# Designing a helical binder for a nuclear transport factor 2 family protein

A methionine on a loop, flanked by glycines, is the most distinctive residue of this site on a nuclear transport factor 2 family protein from Sphingosinicella. Beside it runs a short helix with a lysine near one end, a glutamate near the other and several small residues along its face. A 92-residue minibinder meets this surface mainly with its first two helices.

Target sequence: MSDERDDLQAVERAFWFGDAEHYRACLTPGCLMVFPGMGIVGRKQLIAGIEAGPRWSAVSFQDWRRDDPQEGVAIVAYRATATRAGMDAPYRALCGSVHVRDGGRWRLAFHQQSIEG

Starting binder: MLETLIESLRRSFRVYQRADEEERAAIQFFIRTTLDQIGRAAGDDEGALRLVVSQLRDIARESGFKSEDDFYDFLEDINPAVARRLRRVRDQ

Folding the sequences together gives this model.
């Protein structure tokens, strides 16, 4: 029925809301992320940024797609609409992530956001 | 809204003080974007702008800057448009 493989939307949402401790626990050691403006960041830079800045207060996902090209590797793609304090309008992005299974749980290995519009 | 943004900025500077060079680049990006949000939220409201300037004085002191001028020089390197506007309000 439901298992950890089926919870990747919840796993993804946890990174949008998560604090630095969540990132430390759930990123792969070599995680890379790509953001508009900030560019390409590694694990250390990403955790520092999460620690320094506000977290999203709401996020919704649309057009969610998942493909597991092999056991223990999941690719997800989706549209995100997110808000936080101080924003005039919602943030909208097309997103992709790669999750890998490590030690019986999913860890985020790659994430990219592209501003939609 | 504005108070929340100022607290986000204070948090960013607190983390910045203990960060190494690699970490600081990411934190500076968030300082820049938070300043954009503060500028938009304050708009042309003189009371709001004065509140921001007052809080920036406290943040500069808490963050160990040698002077307010050094702090505003730092902010101008990150977000010149908003920092110069706030500096003009401070100087009035």
């Amino acid at each position: 029925m439901s298992d950890e493989r089926d919870d990747l939307q919840a796993v993804e949402r946890a990174f949008w809301f998560g604090d630095a401790e969540h990132y430390r626990a759930c990123l792969t050691p070599g995680c890379l992320m790509v953001f508009p403006g900030m560019g390409i960041v590694g694990r250390k830079q990403l955790i520092a940024g999460i620690e320094a800045g506000p977290r999203w207060s709401a996020v919704s996902f649309q057009d969610w797609r998942r493909d597991d090209p092999q056991e223990g590797v999941a690719i997800v793609a989706y549209r995100a609409t997110a808000t936080r304090a101080g924003m005039d309008a919602p943030y909208r992005a097309l997103c992709g992530s790669v999750h890998v299974r490590d030690g019986g749980r999913w860890r985020l290995a790659f994430h990219q956001q592209s501003i939609e519009g | 809204m504005l108070e929340t943004l100022i607290e986000s900025l204070r948090r960013s500077f607190r983390v910045y003080q203990r960060a190494d060079e690699e970490e600081r680049a990411a934190i500076q990006f968030f300082i820049r974007t938070t300043l954009d949000q503060i500028g938009r939220a304050a708009g042309d409201d003189e009371g709001a702008l004065r509140l921001v300037v007052s809080q920036l004085r406290d943040i500069a002191r808490e963050s160990g800057f040698k002077s307010e001028d050094d702090f505003y020089d730092f902010l101008e390197d990150i977000n010149p448009a908003v920092a110069r506007r706030l500096r003009r309000v401070r100087d009035q």

All structures and binding effects here are model predictions, and experiments might show something different. Each step makes one or two substitutions in the binder and is compared with the running best.

## The methionine loop and the target helix

What does F29I do to the binder's second helix, where F29 lies against the target's G37 and M38? It is predicted to weaken binding. I29 still meets M38 but loses G37, and binder E22 loses its contact with target K44. A flat aromatic ring probably covers the exposed glycine backbone better than a shorter, branched side chain can.

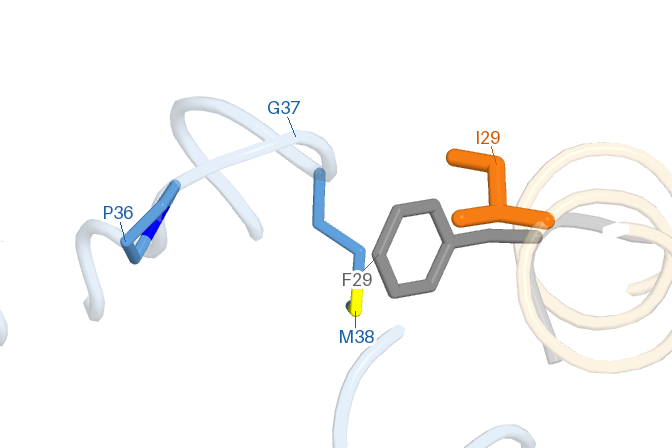
F29I beside target P36, G37 and M38, with the old side chain in gray, the new one in orange and target residues in blue. Throughout, dashed lines are the polar contacts of just the one model drawn; the text goes by what most predictions agree on, which may be fewer bonds.

How does the first helix respond to R11E, given that R11 hydrogen-bonds to the backbone of target E51 and rests on A52? Predicted affinity decreases sharply, and the binder has no reliable placement on the target. Glutamate cannot donate that hydrogen bond, and it probably brings an unwelcome negative charge close to E51.

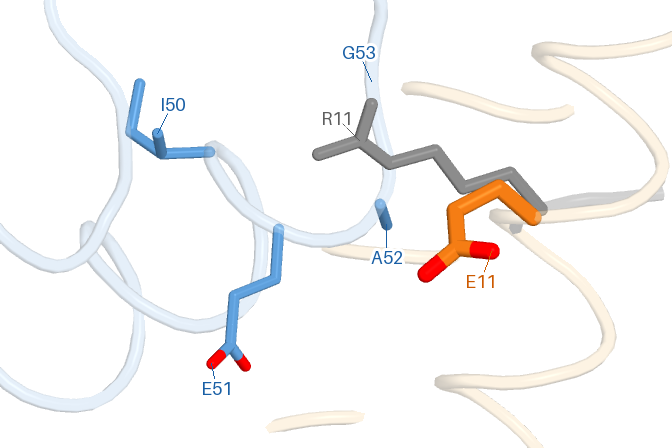
R11E with target I50, E51, A52 and G53.

What comes of E23S/F29N, which replaces a glutamate lying against target K44 and A48 along with the ring on G37 and M38? The pair is strongly disfavored by the calculation, and the complex becomes too uncertain to read contacts from. Both new side chains are short and polar, so two patches may lose their cover at once. Their separate effects are unknown.

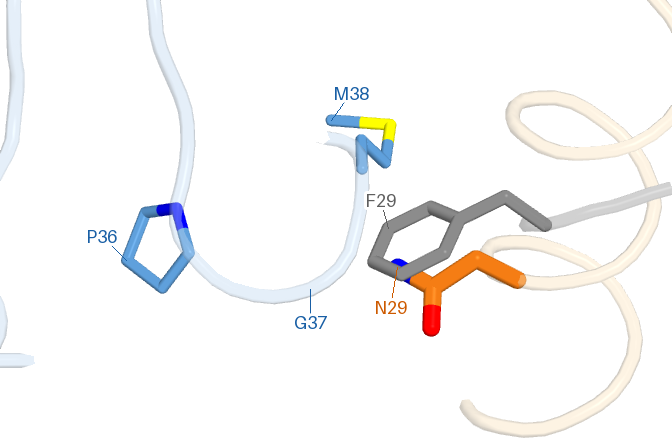
F29N with target P36, G37 and M38.

What about A26V, at a second-helix alanine that touches target Q45? This substitution is predicted to strengthen binding. V26 keeps the Q45 contact and binder F30 now reaches target P54, although E22 loses K44 and I27 loses A48. Valine's two extra methyl groups may fill spare room beside the target helix. A26V joins the running best.

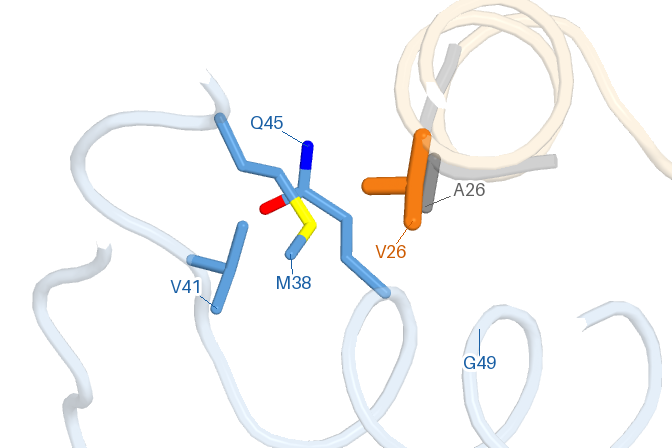
A26V among target M38, V41, Q45 and G49.

How does F29Q/Q37R fare, changing both the ring on the methionine loop and a binder glutamine that only grazes target G86 and M87? Predicted affinity decreases steeply. Q29 keeps M38 but loses G37, while R37 sits near the like-charged target R84. Lost packing and repulsion could each contribute, and a new backbone-to-backbone hydrogen bond between binder S12 and target A52 evidently does not make up for them.

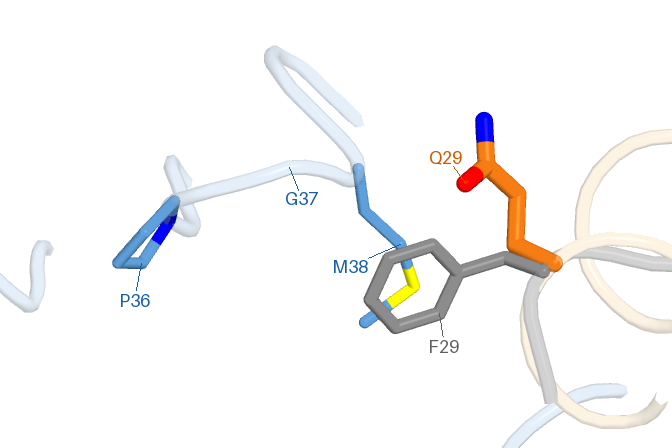
F29Q with target P36, G37 and M38.

## Around the target's K44

What follows from E22N/E23V, when binder E22 lies against target Q45, and E23 against K44 and A48? The calculation heavily disfavors it and finds no dependable binding arrangement. Removing two negative charges near a lysine is a plausible cause, though this step cannot say which matters more.

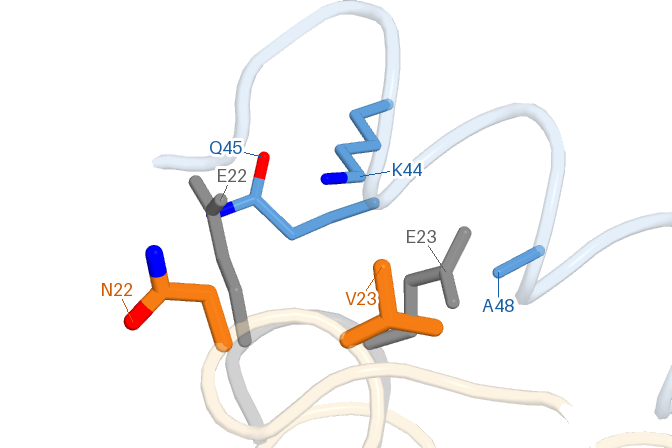
E22N/E23V with target K44, Q45 and A48.

What is the effect of D20I, in the loop between the binder's helices, where D20 forms a salt bridge with target K44? Binding is predicted to weaken. I20 only brushes the lysine, and the neighbors loosen too, with E22 losing Q45 and E23 losing K44. Isoleucine has no charge to pair, and the salt bridge may have been helping to seat the start of the second helix.

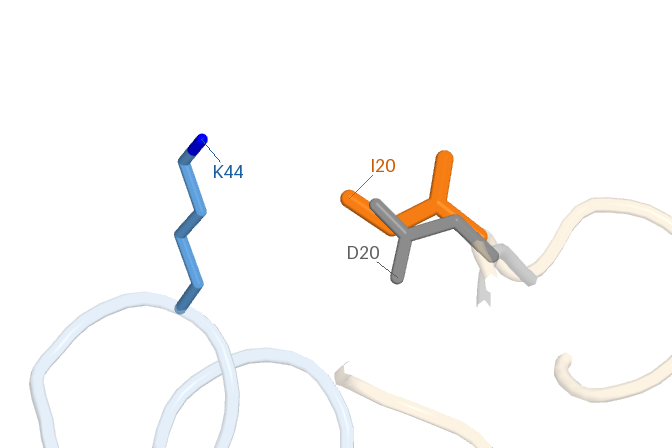
D20I beside target K44.

How does the design take E23K/V26H, which exchanges the glutamate on target K44 and A48 and the valine on Q45? Predicted affinity decreases greatly, with no trustworthy pose left. Lysine would put a positive charge next to K44, and histidine may be too bulky for the valine's space. Either could be responsible.

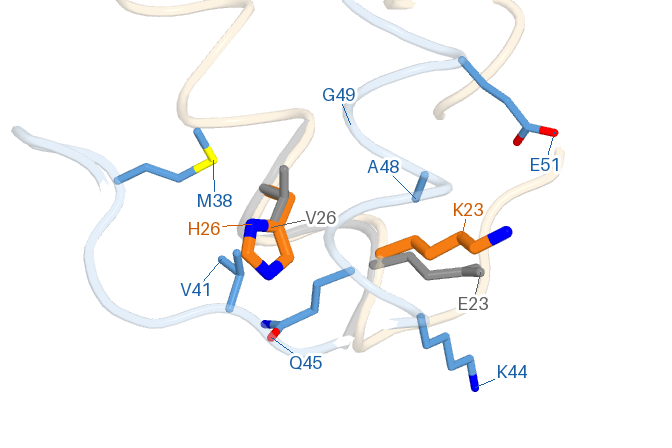
E23K/V26H laid onto the earlier design's pose, with target residues including M38, K44, Q45 and A48.

## Around the target's A52 and P54

What does S8N/T33E bring, when binder S8 is only just in reach of target A52 and P54, and T33 has no lasting target contact? Predicted affinity increases. N8 settles against P54, while E33 still makes no steady contact. Asparagine's longer reach is the visible explanation, but E33 could act through helix stability or overall charge, so neither earns sole credit. Both are carried forward.

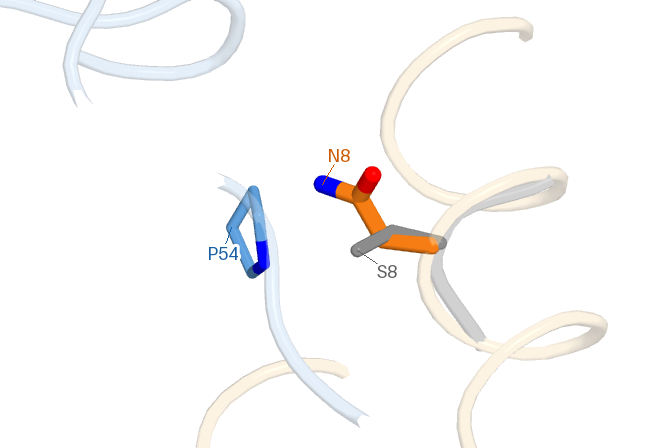
S8N beside target P54.

What happens with S12A/I27V, at a serine that hydrogen-bonds to the backbone of target A52 and an isoleucine that rests on the same alanine? Predicted affinity is essentially unchanged. A12 loses the hydrogen bond and scarcely reaches A52, V27 keeps its contact, and binder T4 slips off target A85. The hydrogen bond may be worth little, or the two effects may cancel. The running best stays as it is.

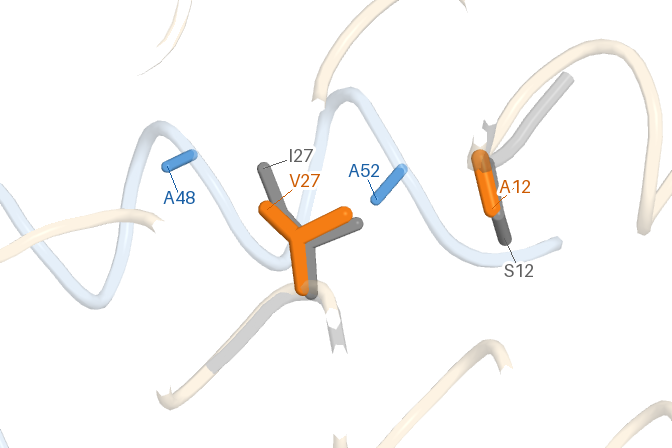
S12A/I27V with target A48 and A52.

And I27V/F30V, which changes that same isoleucine on A52 together with a phenylalanine spanning target M38, G49 and G53? This pair is favored by the calculation. V27 touches both A48 and A52, and V30 meets A52 in place of the ring's former partners. Binder E22 gains a salt bridge with K44, and S12 trades its hydrogen bond for simple contact with A52.

Smaller side chains may let the second helix sit more snugly against the target's alanines. Since I27V made no clear difference when paired with S12A, F30V is the likelier contributor, but it is never tested alone. Both valines enter the running best.

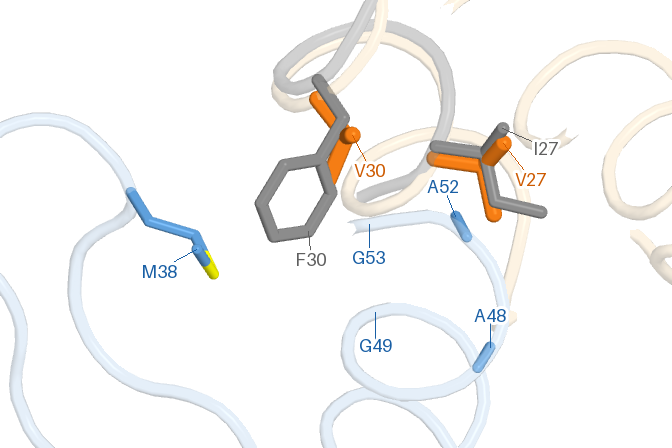
I27V/F30V among target M38, A48, G49, A52 and G53.

## The binder's first helix and the rim of the site

Does T4E matter, at a binder threonine that now only skims target A85? The calculation neither favors nor disfavors it. E4 does lie against A85, but an alanine offers no partner for its charge, and a small contact at the rim probably adds little. It is not kept.

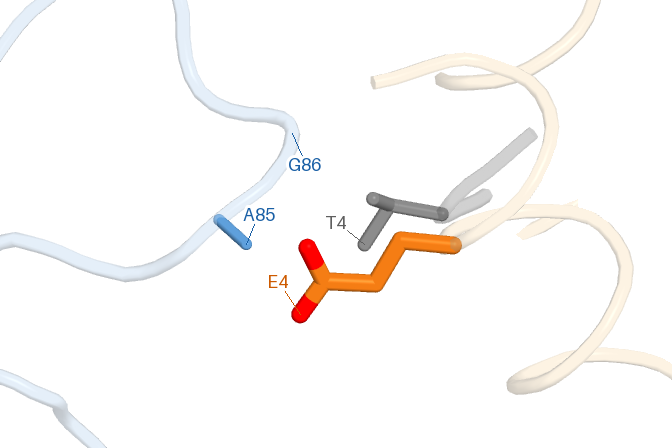
T4E with target A85 and G86.

What if the two are combined as T4E/S12A, changing the threonine near target A85 and the serine resting on A52? Predicted affinity again holds about level. Both new residues make only glancing contact, and binder R11 loses its hydrogen bond to the E51 backbone. That tolerance suggests the large effect of R11E involves charge or packing as well as the bond. Neither substitution is adopted.

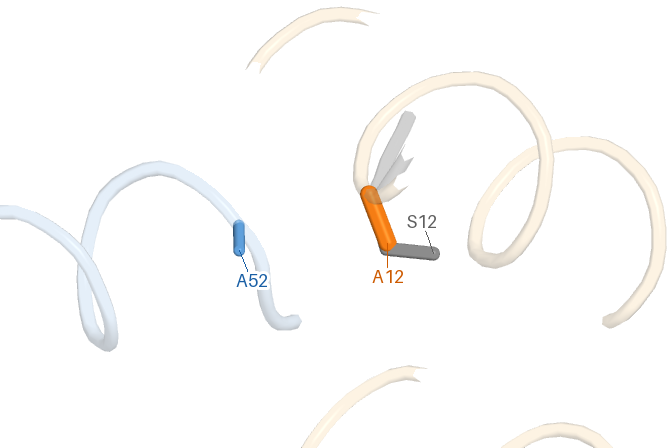
S12A beside target A52, in the T4E/S12A variant.

What does S12A do by itself, with the serine lying against target A52? It is predicted to leave binding much as it was. A12 hardly touches A52, so the serine's hydroxyl seems to contribute little, in agreement with both pairs that contain this substitution. The running best keeps S12.

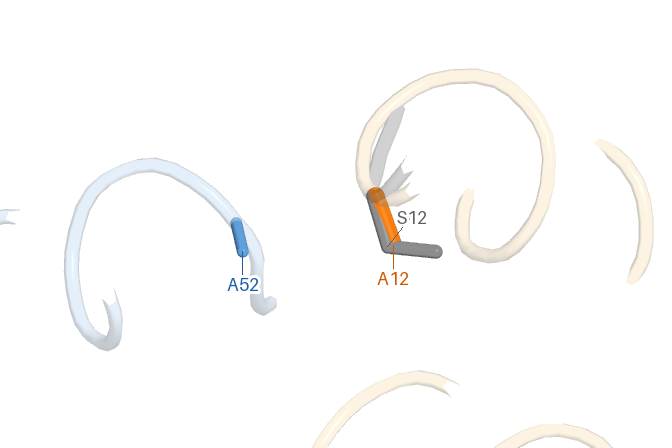
S12A on its own, beside target A52.

What does M1L change at the binder's N-terminus, where M1 is in faint contact with target G86? There is no appreciable shift in predicted affinity. L1 only grazes A85 and G86, and a probably mobile chain end has little to gain from swapping one hydrophobic residue for another. M1 stays.

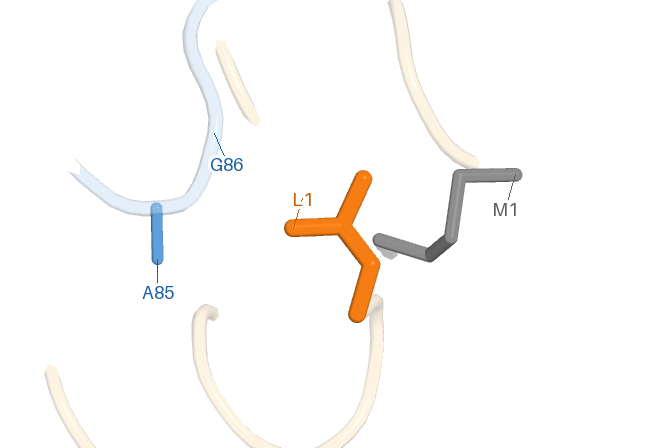
M1L with target A85 and G86.

## The charged ends of the target helix

How does R18H/E23W turn out, replacing the arginine that forms a salt bridge with target E51 and the glutamate lying on K44 and A48? It is predicted to weaken binding severely, and no convincing complex emerges. Histidine is shorter than arginine and mostly neutral, while tryptophan puts a large uncharged ring beside K44. Charge pairing probably suffers at both ends of the target helix, but the two effects cannot be separated.

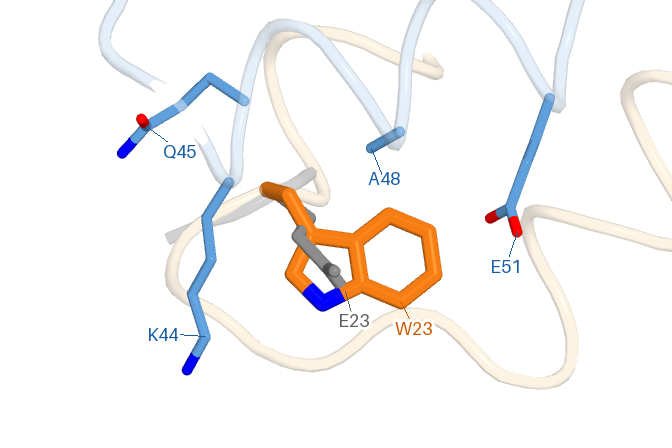
E23W with target K44, Q45, A48 and E51.

## The resulting design

The best design overall carries S8N/A26V/I27V/F30V/T33E. Its predicted affinity is far higher than the starting binder's, and its interface is modelled with confidence.

Final binder: MLETLIENLRRSFRVYQRADEEERAVVQFVIRETLDQIGRAAGDDEGALRLVVSQLRDIARESGFKSEDDFYDFLEDINPAVARRLRRVRDQ

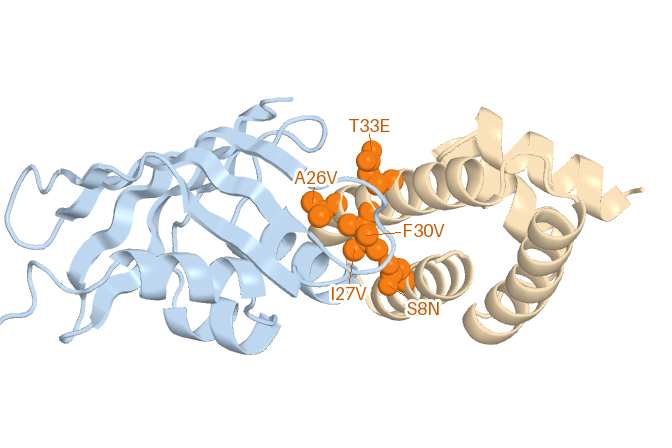
The final complex, with the target in pale blue, the binder in pale orange and the side chains that differ from the start as orange spheres.

## What this target wants

The predictions favor compact hydrophobic side chains along the target helix. Binder V26 lies on M38 and Q45, V27 on A48 and A52, V30 on A52, and V15, which is never varied, on E51 and A52. Only V26 is shown to help on its own. The methionine loop appears to prefer a broad ring at binder position 29, since F29 covers both G37 and M38 and every variant replacing it is disfavored.

They also favor complementary charges around this patch. Target K44 faces binder D20, E22 and E23, while target E51 faces R11 and R18. Single substitutions support keeping R11 and D20. The case for R18, E22 and E23 rests on pairs, though all four variants that alter E23 lose a reliable pose.

At the rim, N8 against target P54 is favored in company with E33, and the substitutions tried at binder positions 1, 4 and 12 make little predicted difference. The calculations argue against stripping acidic residues from around K44 or giving up the ring at position 29, and they suggest avoiding like charges next to the target's E51, K44 or R84.